# Substitutions in a minibinder against archaeal ribosomal protein uL6

The target was the large ribosomal subunit protein uL6 from Archaea.

Target sequence: MRDLEIPQNVEIKLEGNRVIVKGSKGQLEKDFSHMKGINMEIKDNKLIVQAFFADAKKKAAVGTVVAHVKNMIIGVTRGFRYKLKIIYSHYPISVKKDGNRLIISNFIGEKSPRYAIILPGVNVKIQGTDIILEGNDIEKVSQSAANIELATKITDFDRRKFMDGIYIYSREVVE

Starting binder sequence: GVTIEEYKNVKREYLNARTQFFALKRYLEKEPDYREELKDLYNEAKEAYEFWRAKYLEYKRQLQ

Predicted structure:
Amino acid sequence: MRDLEIPQNVEIKLEGNRVIVKGSKGQLEKDFSHMKGINMEIKDNKLIVQAFFADAKKKAAVGTVVAHVKNMIIGVTRGFRYKLKIIYSHYPISVKKDGNRLIISNFIGEKSPRYAIILPGVNVKIQGTDIILEGNDIEKVSQSAANIELATKITDFDRRKFMDGIYIYSREVVE
Amino acid sequence: GVTIEEYKNVKREYLNARTQFFALKRYLEKEPDYREELKDLYNEAKEAYEFWRAKYLEYKRQLQ
């Protein structure tokens, strides 16, 4: 059994094993019904997550649910921020957002731009050689940041010595 | 005809689209709750991947 104190500025609703978390920065929901044998209830301003007669697998699943809900609470109250740094030696890299894409130009002198998919709800701010991603859903923010790193991954044998790329250097909770 | 430079550009487009599509595909396998919300984005990424894959394979054939 694990419990989680519900902050006074957060509302949590349960519809079976579907969790809805609402705060000043929006609303998130996650369906945990696929985790068999996990029970959730709200009692005395706490979210209680438990599995009766749990083996190690079910105990781990309880921890996973609690971790997800903690991130949802943080996301809807403060938000998440990932910072990436643009690194190049010779060919200046420029970036711009275009819809659900971050367009990456002049990477190692390439004529064709590369792009990374930015998930909806993730805000992008470009400041010099910094790219800042923010949102209330850590899953979308973290995946969008990973997409940017993957877009500048150098796989050519002849070019693997280049350090050029766009790299995550900070993972923060917004104040 | 297809130049070596044109082939390299199309290959780059294919590899980029492939990377982004499969990252999104794997993400949605892990997070199925987002499938409906991201349906249009998934379909767009898939179409881009399929377009550049076809063009890449055609250009590769022309240079053999």

All structures and binding effects described here were computed, and none was measured.

## Around the end of helix 1

For predicted binding to the target, K30R+A48L was beneficial. In helix 1 of the binder, Lys30 had only grazed the target's Glu139, whereas Arg30 formed a hydrogen bond to its Gln143. In helix 3, Leu48 rested against the target's Tyr115, which alanine had scarcely reached. Either larger side chain could have supplied the gain, and both entered the parent sequence, the best design so far.

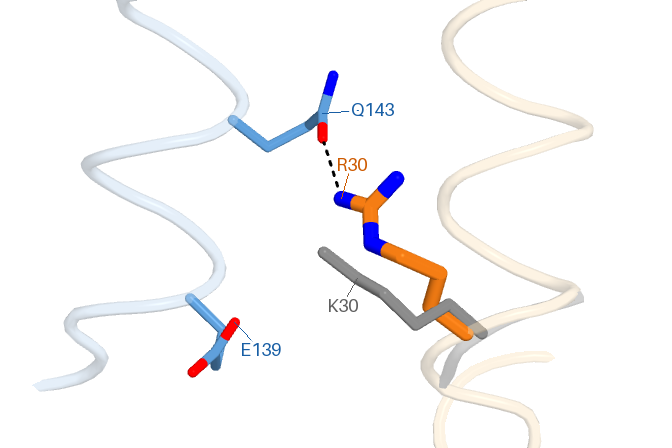
K30R beside the target's Glu139 and Gln143, with the old side chain in gray, the new one in orange and target residues in blue. In every panel, a dashed line is a polar contact in that particular model; the text counts only contacts that most of the models share.

The computed outcome of E31N+L38Y was essentially no change. At these binder loop positions, Asn31 replaced a salt bridge to the target's Lys30 with a hydrogen bond, while Tyr38 kept leucine's contact with the target's Pro120, reached Leu119 and hydrogen-bonded to Lys140. The binder's Glu37 lost its salt bridge to that same Lys140, so gains and losses may have cancelled. Neither substitution was kept.

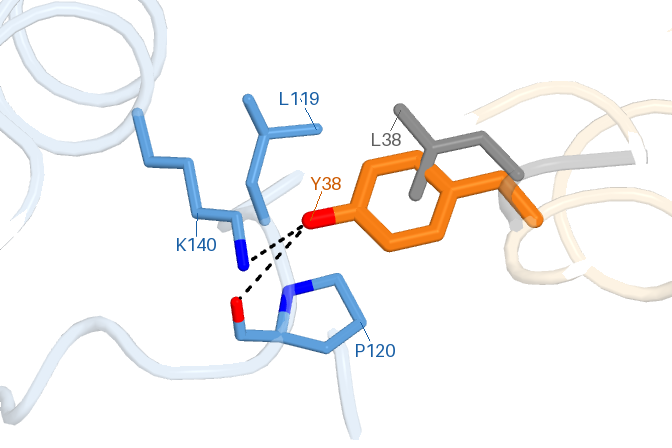
L38Y with the target's Leu119, Pro120 and Lys140.

E31S was predicted to leave binding about the same, and was not adopted. Serine gave up the salt bridge to the target's Lys30 but hydrogen-bonded to its Glu139, whose negative charge had lain close to the binder's Glu31. Removing an attraction together with a repulsion plausibly made little net difference.

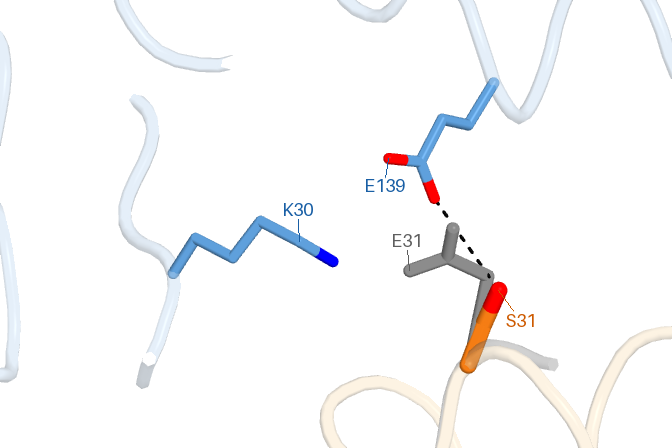
E31S with the target's Lys30 and Glu139.

## The middle of helix 1

In the modelling, Q20T came out far behind the parent sequence. The binder's Gln20 had lain against the target's Tyr115, Ala116 and Ile117, hydrogen-bonding to the backbone of Ile117 and Asn147. The variant could not be placed reliably on the target. Threonine, short and branched, probably could not reach the backbone groups that the glutamine amide had bridged.

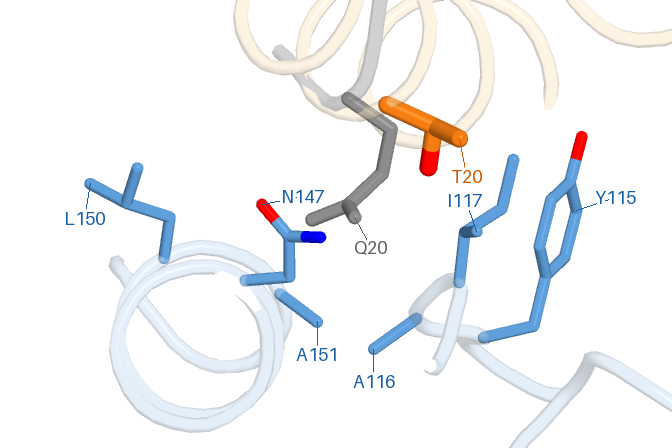
Q20T among the target's Tyr115, Ala116, Ile117 and Asn147.

With A17V, predicted binding went down. Alanine and valine alike made only marginal contact with the target's Tyr115, but the binder's neighbouring Asn16 lost its packing against that ring. New contacts from the binder's Glu13 and Leu24 to the target's Ser112 and Ile117, respectively, did not compensate. Valine, bulkier and less suited to a helix, may have shifted this segment.

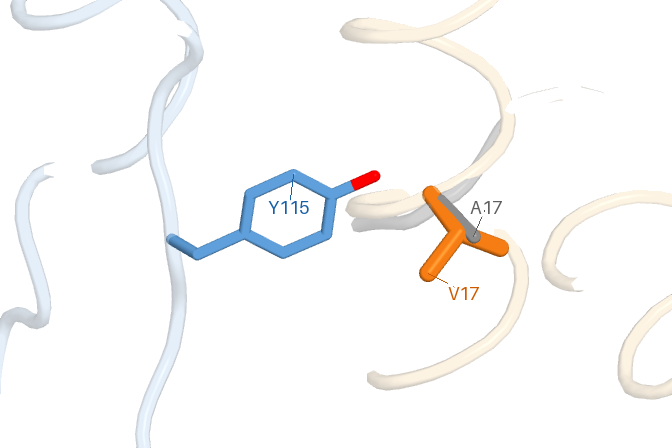
A17V next to the target's Tyr115.

L24Q was very harmful to predicted binding. The binder's Leu24 had only brushed the target's Ile117 and Leu119, and glutamine actually packed against Ile117, so direct contacts did not explain the loss. A polar amide may have been costly in these hydrophobic surroundings. Farther along the helix, the binder's Arg12 also came close to the like-charged Arg114 of the target.

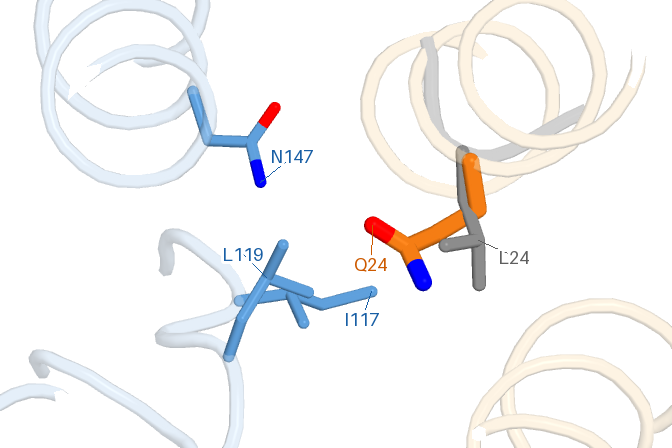
L24Q with the target's Ile117, Leu119 and Asn147.

The computed outcome of L24A+E37G was a large loss, and no dependable binding mode emerged. Alanine removed most of the hydrophobic side chain facing the target's Ile117 and Leu119. Glycine removed the loop carboxylate that had paired with the target's Lys140, and probably made that loop more flexible. The two effects could not be separated, and the parent sequence still carried only K30R+A48L.

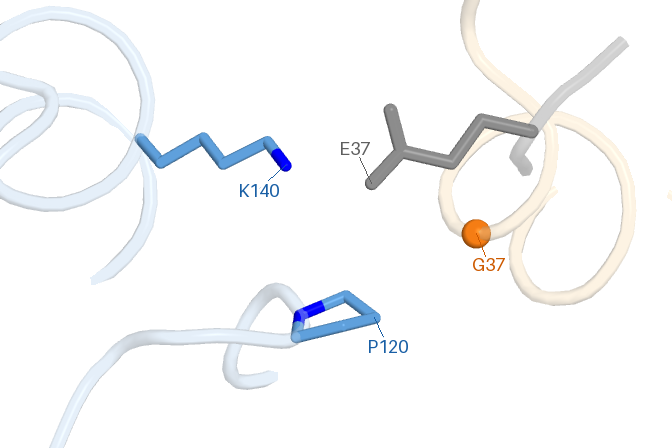
E37G, laid onto the parent sequence's pose, near the target's Pro120 and Lys140.

## The early turns of helix 1, and helix 3

Against the parent sequence, R12I was predicted to give a better binder. Arg12 in the binder's first helix had formed a salt bridge with the target's Glu110. Isoleucine still packed against that loop residue, and the binder's Glu13 gained contact with the target's Ser112. A compact, uncharged side chain may have suited a surface that also carried the target's Lys111 and Arg114, and exposed salt bridges often contribute little. R12I was carried forward.

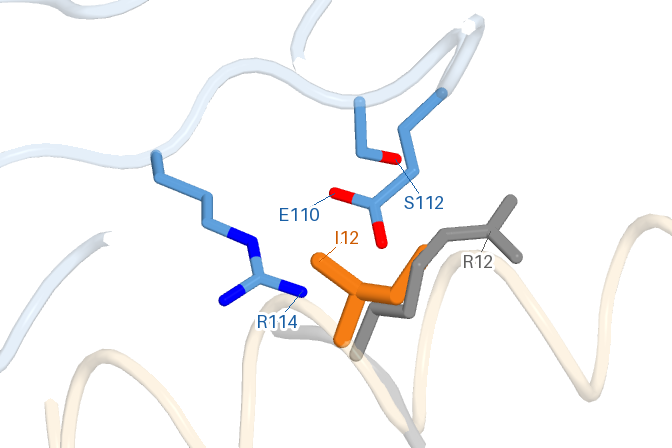
R12I with the target's Glu110, Ser112 and Arg114.

When modelled, N9I+L24E fell far behind the updated parent sequence. The binder's Asn9 had lain at the fringe of the target's Lys111 and Ser112, and Leu24 at the fringe of its Ile117 and Leu119. The variant's placement was too uncertain to define new contacts. Given the result of L24Q, a charge beside hydrophobic residues was the likelier cause, although N9I could have contributed.

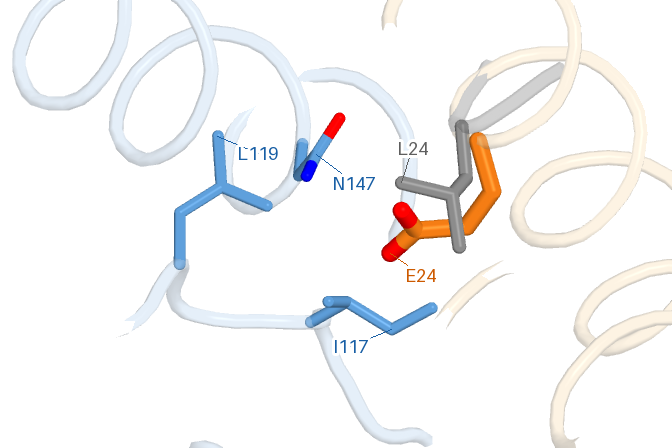
L24E, superimposed on the parent sequence's pose, with the target's Ile117, Leu119 and Asn147.

With K11Q, expected binding decreased. Neither lysine nor glutamine at this helix 1 position made lasting contact with the target. A salt bridge between the binder's Glu44 and the target's Arg101 disappeared, but the contacts offered no direct explanation, and lysine was retained.

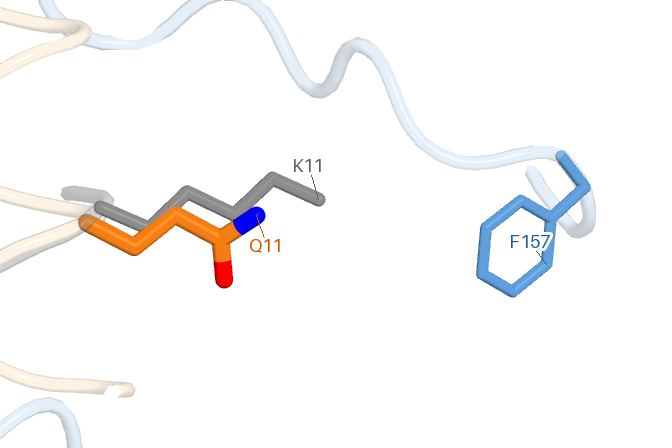
K11Q with the target's Phe157.

The reversion L48A was inconsequential for predicted binding. Restoring alanine in helix 3 removed most of the packing against the target's Tyr115 at no evident cost. This suggested that K30R had supplied the gain of K30R+A48L, although the background now included R12I. Leu48 remained in the parent sequence.

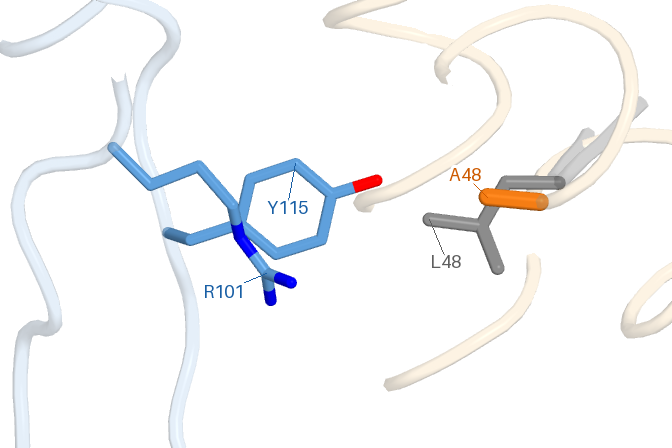
L48A with the target's Arg101 and Tyr115.

The modelled outcome of Y42F was no appreciable change, and tyrosine was kept. This helix 3 position had no persistent target contact with or without its hydroxyl. The salt bridge from the binder's Glu44 to the target's Arg101 was again lost, this time without penalty, which made it a poor explanation for the effect of K11Q.

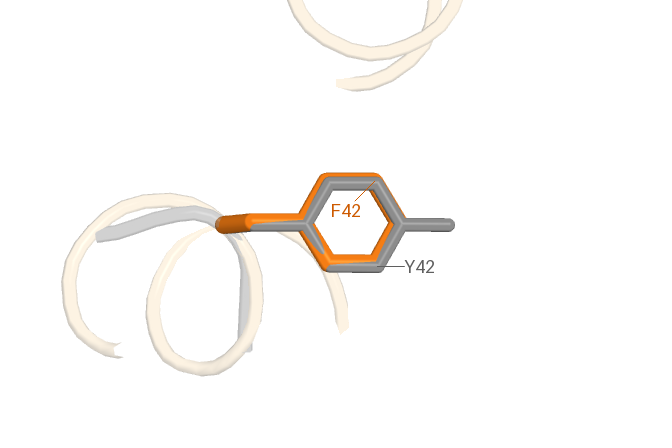
Y42F, with no target residue close enough to be drawn.

N16E+L48V was predicted to give a much poorer binder, for which no convincing complex was obtained. The binder's Asn16 had nestled against the target's Arg114 and Tyr115 and hydrogen-bonded to the backbone of the latter. Glutamate is longer and charged, and its side chain lacks a hydrogen-bond donor. Since position 48 had tolerated alanine, N16E was the more probable cause, though a branched valine in helix 3 could have carried its own cost. Both substitutions were discarded.

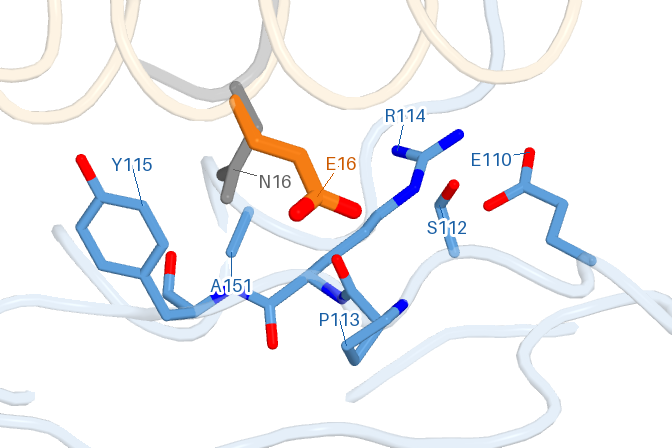
N16E, laid onto the parent sequence's pose, with target residues including Pro113, Arg114 and Tyr115.

## The aromatic residues near the target's Glu139

In the predictions, Y27F came out ahead of the parent sequence. Phenylalanine, late in helix 1, kept tyrosine's contacts with the target's Leu119, Glu139 and Gln143, while Tyr34 in the binder's helix 2 gained packing against the target's Asp137 and Glu139. Removing a hydroxyl that had no hydrogen-bond partner on the target may have let both rings settle more closely. The gain came despite loss of the bridge from the binder's Glu44 to the target's Arg101, and Y27F was carried forward.

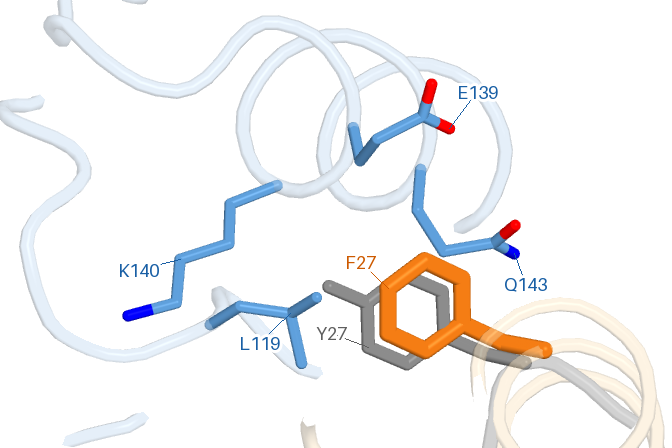
Y27F with the target's Leu119, Glu139, Lys140 and Gln143.

With F27M+Y34W, computed binding declined. The binder's Met27 still met the target's Leu119 and Gln143, but neither it nor the binder's Glu31 now packed against Glu139. The binder's Trp34 covered the same target residues as tyrosine had, yet lost the hydrogen bond to Asp137. Either the missing ring or the missing hydroxyl could have been responsible, and neither substitution was kept.

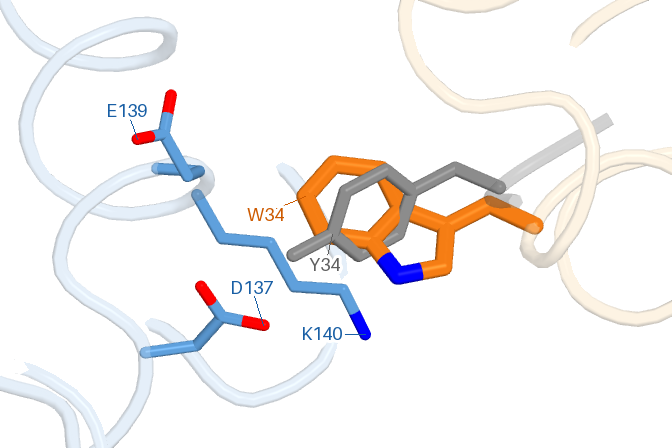
Y34W with the target's Asp137, Glu139 and Lys140.

## The amino-terminal edge

For predicted binding, E5M made little difference and was not adopted. The binder's Glu5, at the start of helix 1, had only skimmed the target's Lys111, and methionine found no stable partner, as might be expected of a peripheral position. The binder's Asp33 stopped packing against the target's Asp31 without apparent consequence.

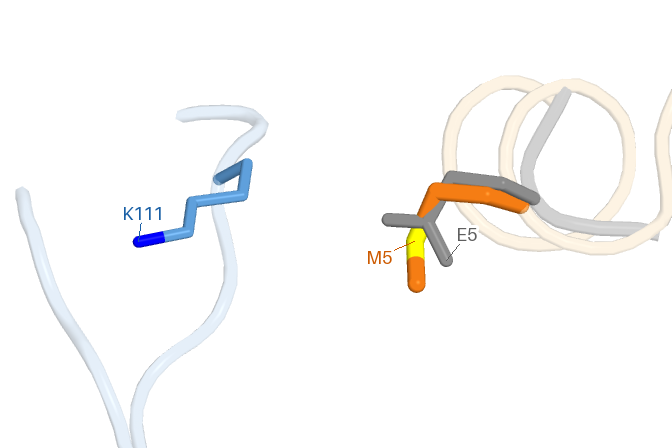
E5M near the target's Lys111.

## The interface as a whole

The best design carried R12I+Y27F+K30R+A48L. It was predicted to bind far better than the starting sequence, and its interface was modelled with confidence.

Final binder sequence: GVTIEEYKNVKIEYLNARTQFFALKRFLEREPDYREELKDLYNEAKELYEFWRAKYLEYKRQLQ

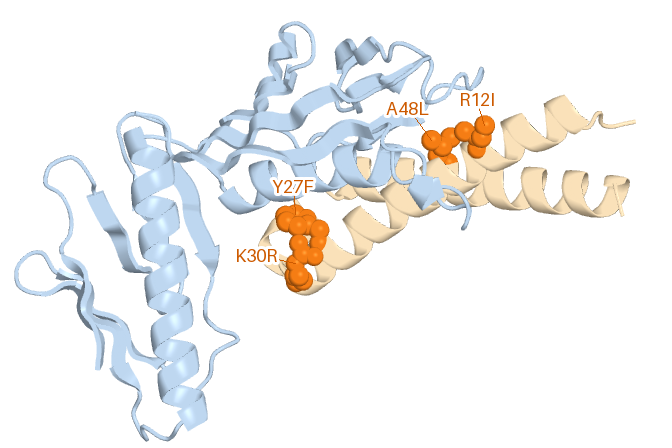
The final complex, with the target in pale blue, the binder in pale orange and side chains that differ from the start as orange spheres.

The predictions favored a binder whose first helix presented amides at positions 16 and 20 to the backbone of the target's Tyr115 to Ile117 strand, with the clearest evidence for Gln20. Around this polar centre they favored hydrophobic side chains: isoleucine at 12 against the target's Glu110 and Ser112, leucine at 24 beside its Ile117 and Leu119, and phenylalanine at 27 against its Leu119, Glu139 and Gln143. The preferred design also linked the binder's Arg30, Tyr34 and Glu37 to the target's Gln143, Asp137 and Lys140, respectively, although none of these positions was varied alone.

Binder positions 5, 31, 38, 42 and 48 each tolerated at least one alternative. The predictions disfavored a short, branched residue at 20, a polar one at 24, valine at 17 and, for unclear reasons, glutamine at 11. On the weaker evidence of paired substitutions, they also argued against acidic residues at 16 or 24, against trimming both Leu24 and Glu37, and against combining methionine at 27 with tryptophan at 34.